The target was a MoaD/ThiS family protein from a Candidatus Bathyarchaeota archaeon.

Target sequence: MTDISKEFGEDVVIDRTSENMKVKIRYLDRTMELFGLPTDQREETIHLSDKSLYRDILEKISEKFSQANKNKNIEEYHIFNDIVVFSKGRILETIKKKPIDHPEIVIAPLVAGG

Starting antibody Fv, numbered sequentially along each chain: VH: QVQLQESGPGLVEPSGTLSLTCAVSGGSISSGYLWTWVRQTPGTGLEWIGEITVRGYTSYNPSLKSRVTISVDKSKNQFSLKLSSVIAADTAAYYCARSYYVSLYLAYWGQGTLVTVSS VL: DIQMTQSPSSLSASVGDRVSITCRASQNINSYLNWYQQKPGKAPKLLINAASRLQSGVPSRVSGSGSGTDFTLTISSLQSEDFATYYCQQDLSDPDTFGQGTKVEIK

All structures and effects described here were computed predictions, and none was confirmed by experiment.

The first variant made the change heavy-chain Arg55→Leu in CDR-H2, and computed binding stayed about level. Arginine had formed a salt bridge with target Glu93 and a hydrogen bond to the backbone of target Phe80. Leucine could make neither, but rested against target Glu93 and Leu110, so new nonpolar contact may have offset the loss. The starting design remained the running best.

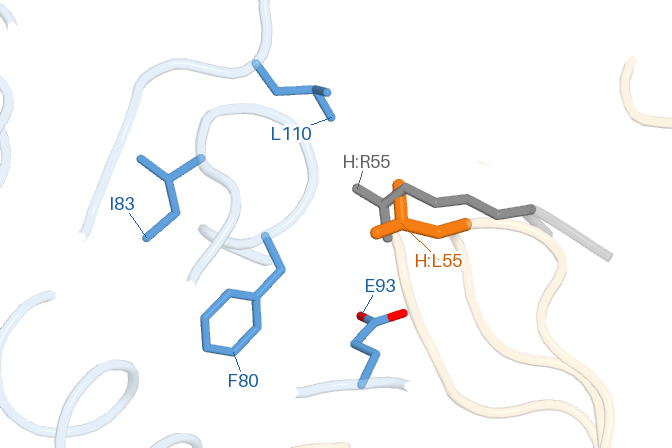
Heavy-chain Arg55→Leu near target Phe80, Glu93 and Leu110, with the old side chain gray, the new one orange and target residues blue. The close-ups each come from a single predicted structure, whose polar contacts are dashed; a bond that most other predictions lack is treated as absent in the text.

With light-chain Tyr32→Asn in CDR-L1, predicted affinity decreased. Tyrosine had lain across target Leu53, Arg55 and Asp56 and hydrogen-bonded to that aspartate. Asparagine offered only a hydrogen bond to target Arg55, apparently a poor trade for a broad ring with a polar tip.

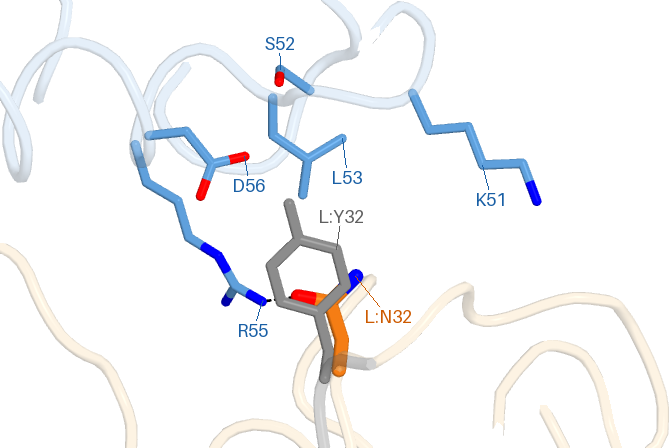
Light-chain Tyr32→Asn beside target Leu53, Arg55 and Asp56.

Combining heavy-chain Gly32→Leu in CDR-H1 with light-chain Tyr32→Phe made the antibody far less likely to bind, by the model. The glycine backbone had hydrogen-bonded to target His78, and the tyrosine to target Asp56. The variant could not be placed reliably, so its contacts were unknown. Added bulk, the missing hydroxyl or both could have been responsible.

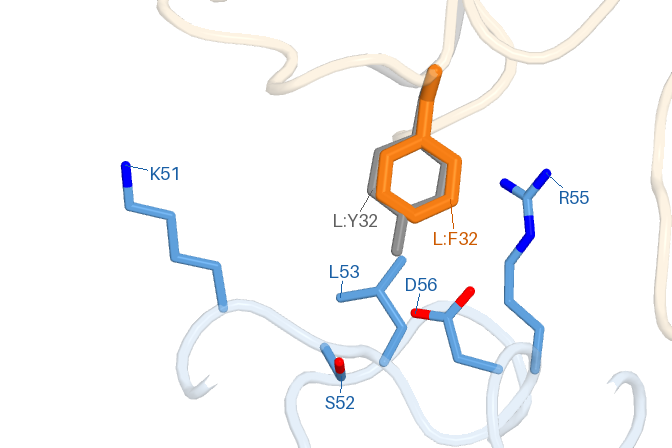
Light-chain Tyr32→Phe, laid onto the earlier design's pose, near target Leu53, Arg55 and Asp56.

The predicted effect of light-chain Tyr32→Gly was negative. Glycine gave up the ring's packing and the hydrogen bond to target Asp56, and only grazed target Arg55. Elsewhere, heavy-chain Leu34 lost contact with target Lys96, showing that a change in one chain could reach the other.

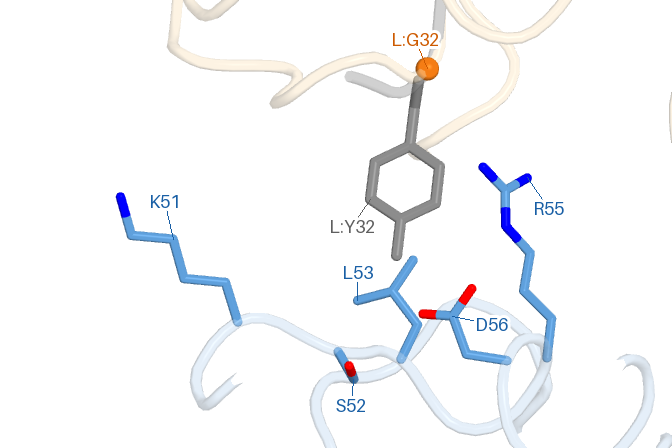
Light-chain Tyr32→Gly with target Leu53, Arg55 and Asp56.

Heavy-chain Ser30→Tyr in CDR-H1 and heavy-chain Leu104→Glu in CDR-H3 together left predicted affinity about the same. Where serine had brushed target Asn81, tyrosine hydrogen-bonded to it through the backbone. Leucine had sat against target Arg55, Lys96 and Lys97, and glutamate formed salt bridges with both lysines. Charged groups must shed water to pair, which may explain the lack of gain, although the changes could also have cancelled. Neither was kept.

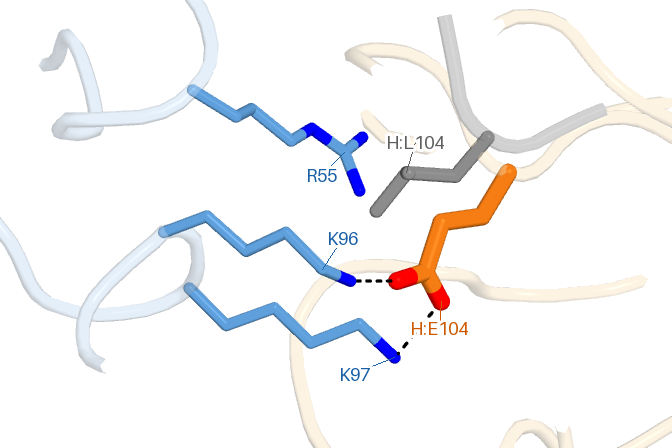
Heavy-chain Leu104→Glu among target Arg55, Lys96 and Lys97.

When light-chain Tyr32→Ala was paired with light-chain Leu92→Asp in CDR-L3, computed binding went down sharply. Both original side chains had leaned on target Leu53, and no dependable pose emerged without them. The earlier tyrosine replacements made the lost ring a plausible cause, but this variant could not separate the changes.

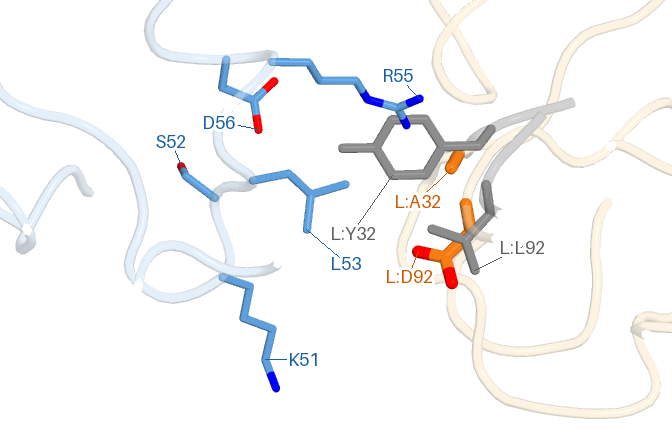
Light-chain Tyr32→Ala and Leu92→Asp near target Leu53, Arg55 and Asp56.

When heavy-chain Tyr101→Asp in CDR-H3 was paired with light-chain Leu92→Asp, computed binding went up. The tyrosine had packed against and hydrogen-bonded to target Glu93, whereas its replacement hydrogen-bonded to target Ser62 and His78. Light-chain Asp92 gave up the packing on target Leu53 and made only glancing contacts.

Heavy-chain Ser31 and Tyr33 also gained contact with target Glu76 and Phe80, respectively, while heavy-chain Leu34 left target Lys96. A short hydrogen-bond acceptor plausibly suited the target's serine and histidine, though this variant alone could not assign credit. Both changes were carried forward in the new running best.

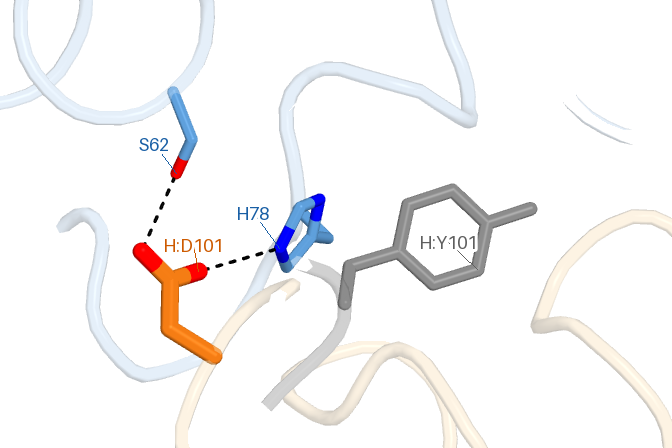
Heavy-chain Tyr101→Asp near target Ser62 and His78, with the old binder laid onto the new pose.

The predicted effect of heavy-chain Leu104→Phe was roughly neutral, and leucine was retained. Phenylalanine met the same target residues, Arg55, Lys96 and Lys97. A larger hydrophobic group seemed to add nothing against these long, positively charged side chains.

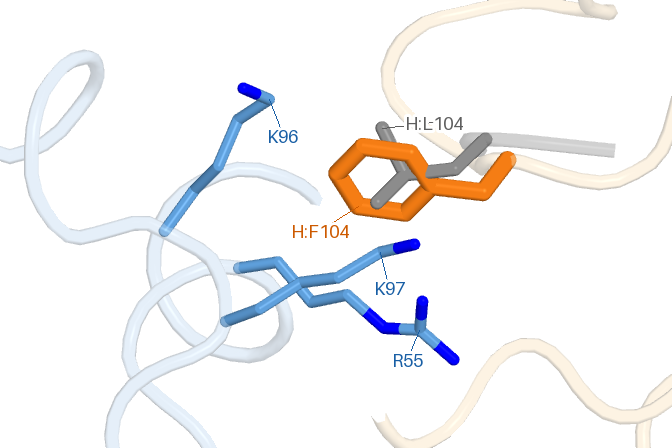
Heavy-chain Leu104→Phe with target Arg55, Lys96 and Lys97.

Light-chain Tyr32→Leu decreased predicted affinity greatly. Leucine still touched target Arg55 but lost target Leu53 and the hydrogen bond to target Asp56, and light-chain Asn30 came away from target Lys51. Hydrophobicity alone was apparently no substitute for tyrosine's flat ring and hydroxyl.

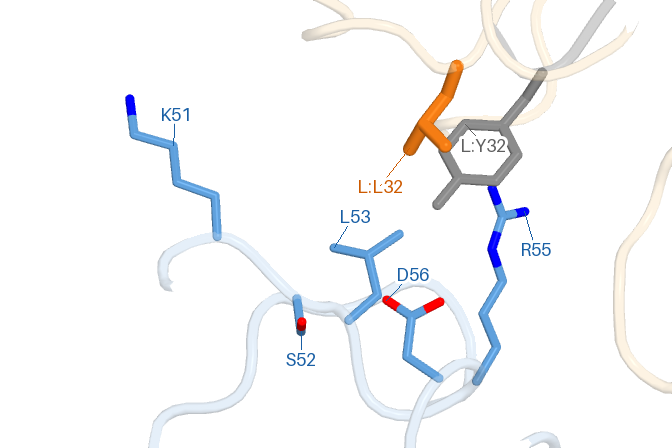
Light-chain Tyr32→Leu near target Lys51, Leu53, Arg55 and Asp56.

Heavy-chain Asp101→Tyr restored the original residue and made the antibody less likely to bind, by the model. The hydrogen bonds to target Ser62 and His78 disappeared. Tyrosine instead packed against target Phe80 and Glu93 and hydrogen-bonded to the latter, which heavy-chain Thr53 now touched as well. Because light-chain Asp92 stayed in place, this comparison isolated heavy-chain position 101: aspartate was preferred, probably for its polar partners.

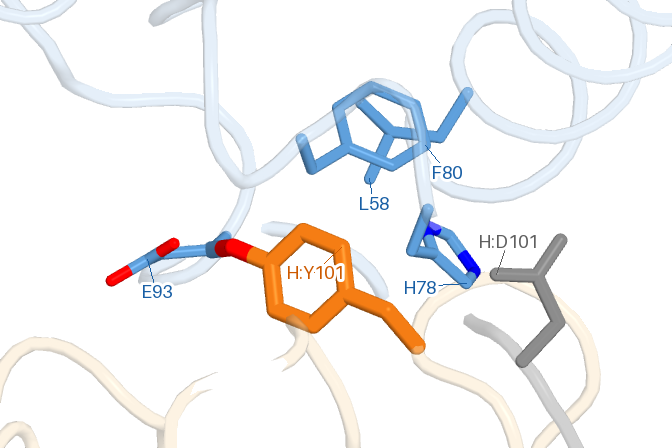
Heavy-chain Asp101→Tyr near target His78, Phe80 and Glu93, with the old binder laid onto the new pose.

Computed binding went down with light-chain Ser93→Phe in CDR-L3. Both residues merely skimmed target Lys97, so local contacts did not explain the result. Farther away, heavy-chain Arg55 lost its packing on target Glu93 and heavy-chain Val102 lost target Ser62, while heavy-chain Tyr33 gained a hydrogen bond to target Glu93. The cost may therefore have been indirect.

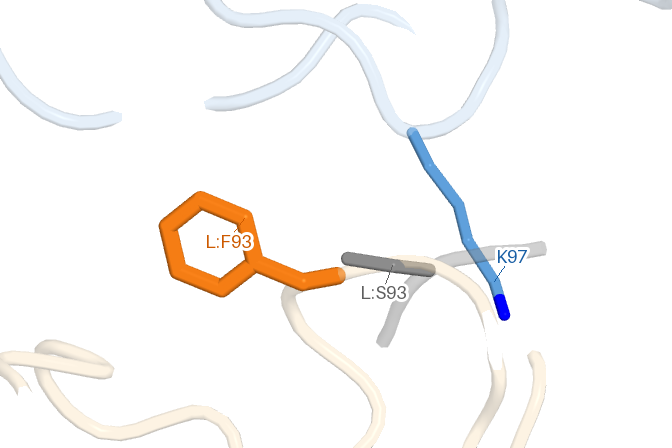
Light-chain Ser93→Phe beside target Lys97.

After light-chain Asp94→Thr in CDR-L3, predicted affinity hardly moved, and the change was not kept. A salt bridge and packing with target Lys97 gave way to a hydrogen bond. A neutral polar partner may have sufficed because light-chain Asp96 could also pair with that lysine.

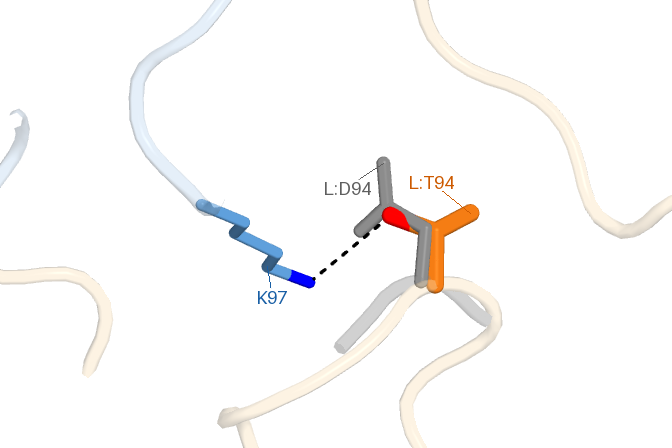
Light-chain Asp94→Thr beside target Lys97.

Heavy-chain Glu51→Lys in CDR-H2 had a strongly negative predicted effect. Glutamate had formed a salt bridge with target Lys96, and the variant yielded no trustworthy arrangement of the complex. Reversing the charge probably replaced attraction with repulsion between lysines.

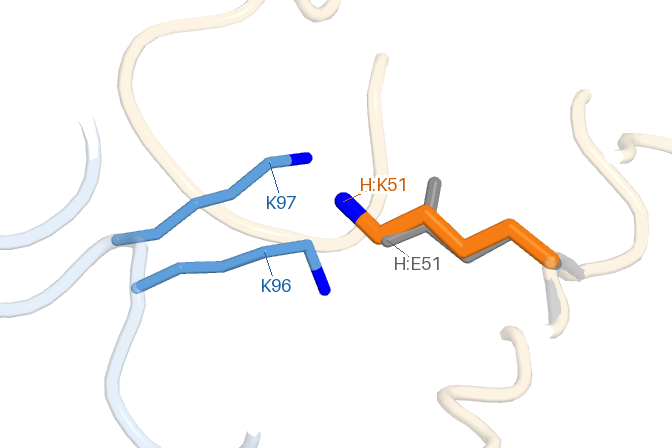
Heavy-chain Glu51→Lys, laid onto the earlier design's pose, near target Lys96 and Lys97.

With heavy-chain Val102→Pro in CDR-H3, predicted affinity decreased. Proline kept valine's contacts with target Leu58, Glu59, Ser62 and Phe80. However, neighbouring heavy-chain Asp101 lost its hydrogen bond to target Ser62, and heavy-chain Ser31 parted from target Glu76. Proline restricts the backbone, so it may have filled the same space while making the loop less accommodating.

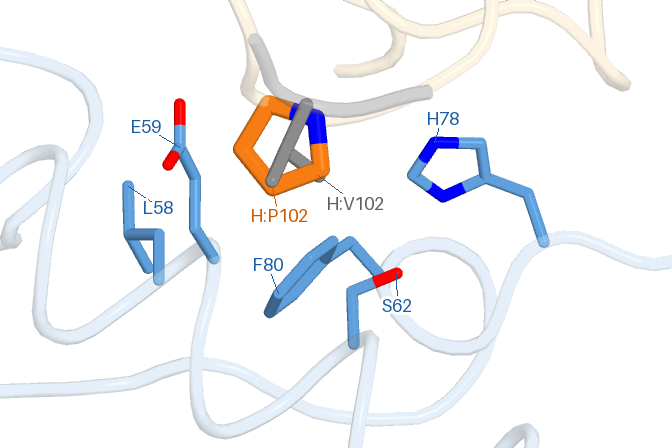
Heavy-chain Val102→Pro among target Leu58, Glu59, Ser62 and Phe80.

A variant carrying heavy-chain Glu51→Tyr and heavy-chain Leu104→Ile was far less likely to bind, by the model. Its pose was too uncertain to read contacts from. Tyrosine could not reproduce the salt bridge to target Lys96, while isoleucine reshaped the side chain that had faced target Arg55, Lys96 and Lys97. The lost charge was the likelier cause, given the earlier tolerance at heavy-chain position 104, but it was not isolated.

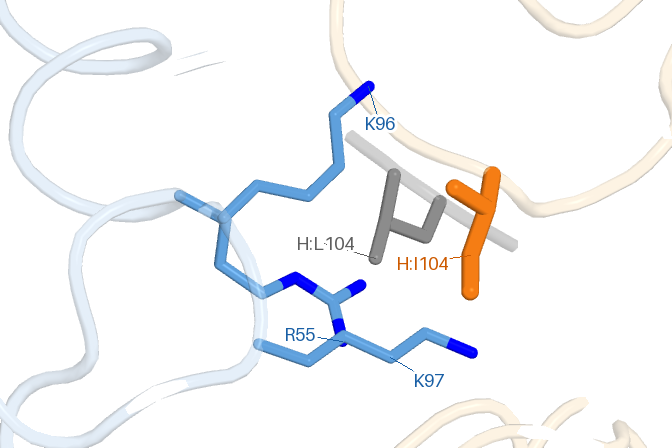
Heavy-chain Leu104→Ile with target Arg55, Lys96 and Lys97.

For heavy-chain Gly32→Thr together with heavy-chain Tyr57→Met in CDR-H2, computed binding went down. Threonine, like glycine in the running best, scarcely reached target His78. Methionine preserved tyrosine's packing against target Glu93 and Thr94 but missed target Ile91. That lost hydrophobic contact offered one explanation, although replacing a flexible glycine could also have mattered.

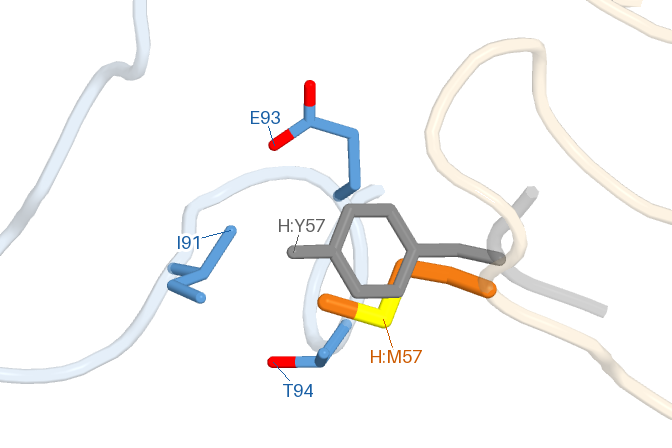
Heavy-chain Tyr57→Met near target Ile91, Glu93 and Thr94.

With heavy-chain Leu104→Gly, predicted affinity increased, and the variant became the running best. Leucine's packing against target Arg55, Lys96 and Lys97 shrank to a faint touch on the arginine. Heavy-chain Tyr33 gained a hydrogen bond to target Glu93 as heavy-chain Thr53 lost its own. Heavy-chain Val102 lost target Ser62 and Phe80, and heavy-chain Asp101 came close to the like charge of target Glu59.

These contacts did not readily explain the gain. Since glutamate and phenylalanine had also been accommodated, leucine's packing was probably dispensable, and glycine may have let the loop adopt a more favorable shape.

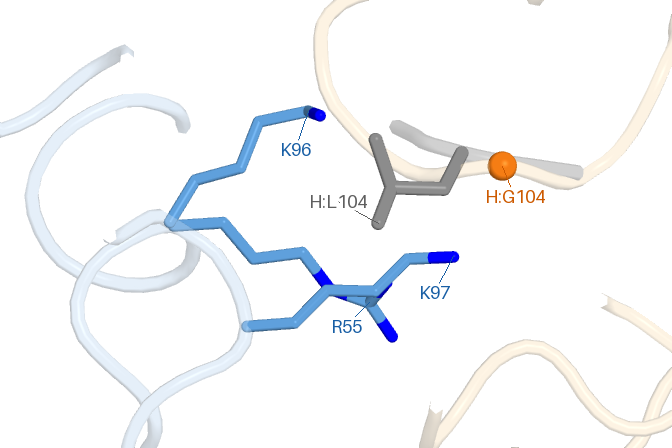
Heavy-chain Leu104→Gly with target Arg55, Lys96 and Lys97.

The predicted effect of heavy-chain Ser30→Arg was strongly negative. In the running best, the serine's backbone had hydrogen-bonded to target Asn81 and to the backbone of target His78. With arginine, the antibody could not be positioned with confidence. Size alone was an incomplete explanation, because tyrosine had been tolerated in an earlier paired variant. The positive charge, or the closer fit this position had since acquired, may have been responsible.

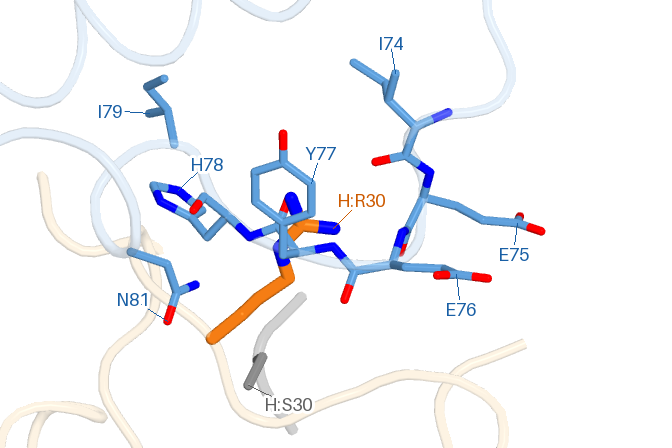
Heavy-chain Ser30→Arg, laid onto the earlier design's pose, near target Glu76, His78 and Asn81.

The best design overall carried heavy-chain Tyr101→Asp, heavy-chain Leu104→Gly and light-chain Leu92→Asp. By the model, it was far more likely to bind than the starting antibody, although confidence in its predicted interface was only moderate.

Final sequence: VH: QVQLQESGPGLVEPSGTLSLTCAVSGGSISSGYLWTWVRQTPGTGLEWIGEITVRGYTSYNPSLKSRVTISVDKSKNQFSLKLSSVIAADTAAYYCARSYDVSGYLAYWGQGTLVTVSS VL: DIQMTQSPSSLSASVGDRVSITCRASQNINSYLNWYQQKPGKAPKLLINAASRLQSGVPSRVSGSGSGTDFTLTISSLQSEDFATYYCQQDDSDPDTFGQGTKVEIK

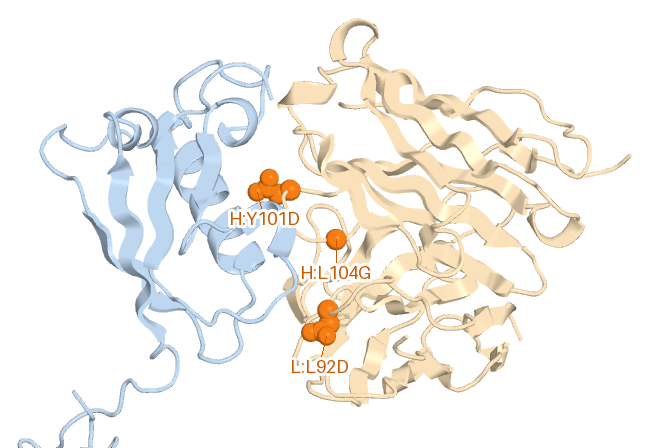
The whole final complex, with the target pale blue, the binder pale orange and side chains that differ from the start as orange spheres.

Taken together, the predictions favored acidic partners for the target's basic residues: heavy-chain Glu51 for target Lys96, light-chain Asp91 for target Arg55, and light-chain Asp94 and Asp96 for target Lys97. Of these, light-chain position 94 also accepted threonine, while light-chain positions 91 and 96 were never varied. Tyrosine was favored at light-chain position 32, spanning target Leu53, Arg55 and Asp56, and less certainly at heavy-chain position 57, against target Ile91. Heavy-chain Tyr33 and Arg55 engaged target Glu93, though leucine had matched that arginine in the starting design.

In heavy-chain CDR-H3, the predictions favored aspartate at 101 for target Ser62 and His78, valine at 102 against target Leu58 and Glu59, and glycine at 104. They argued against replacing light-chain Tyr32, giving up the negative charge of heavy-chain Glu51, or introducing proline at heavy-chain 102, phenylalanine at light-chain 93 or arginine at heavy-chain 30. Enlarging heavy-chain Gly32 also looked risky, although it was only tried alongside other changes.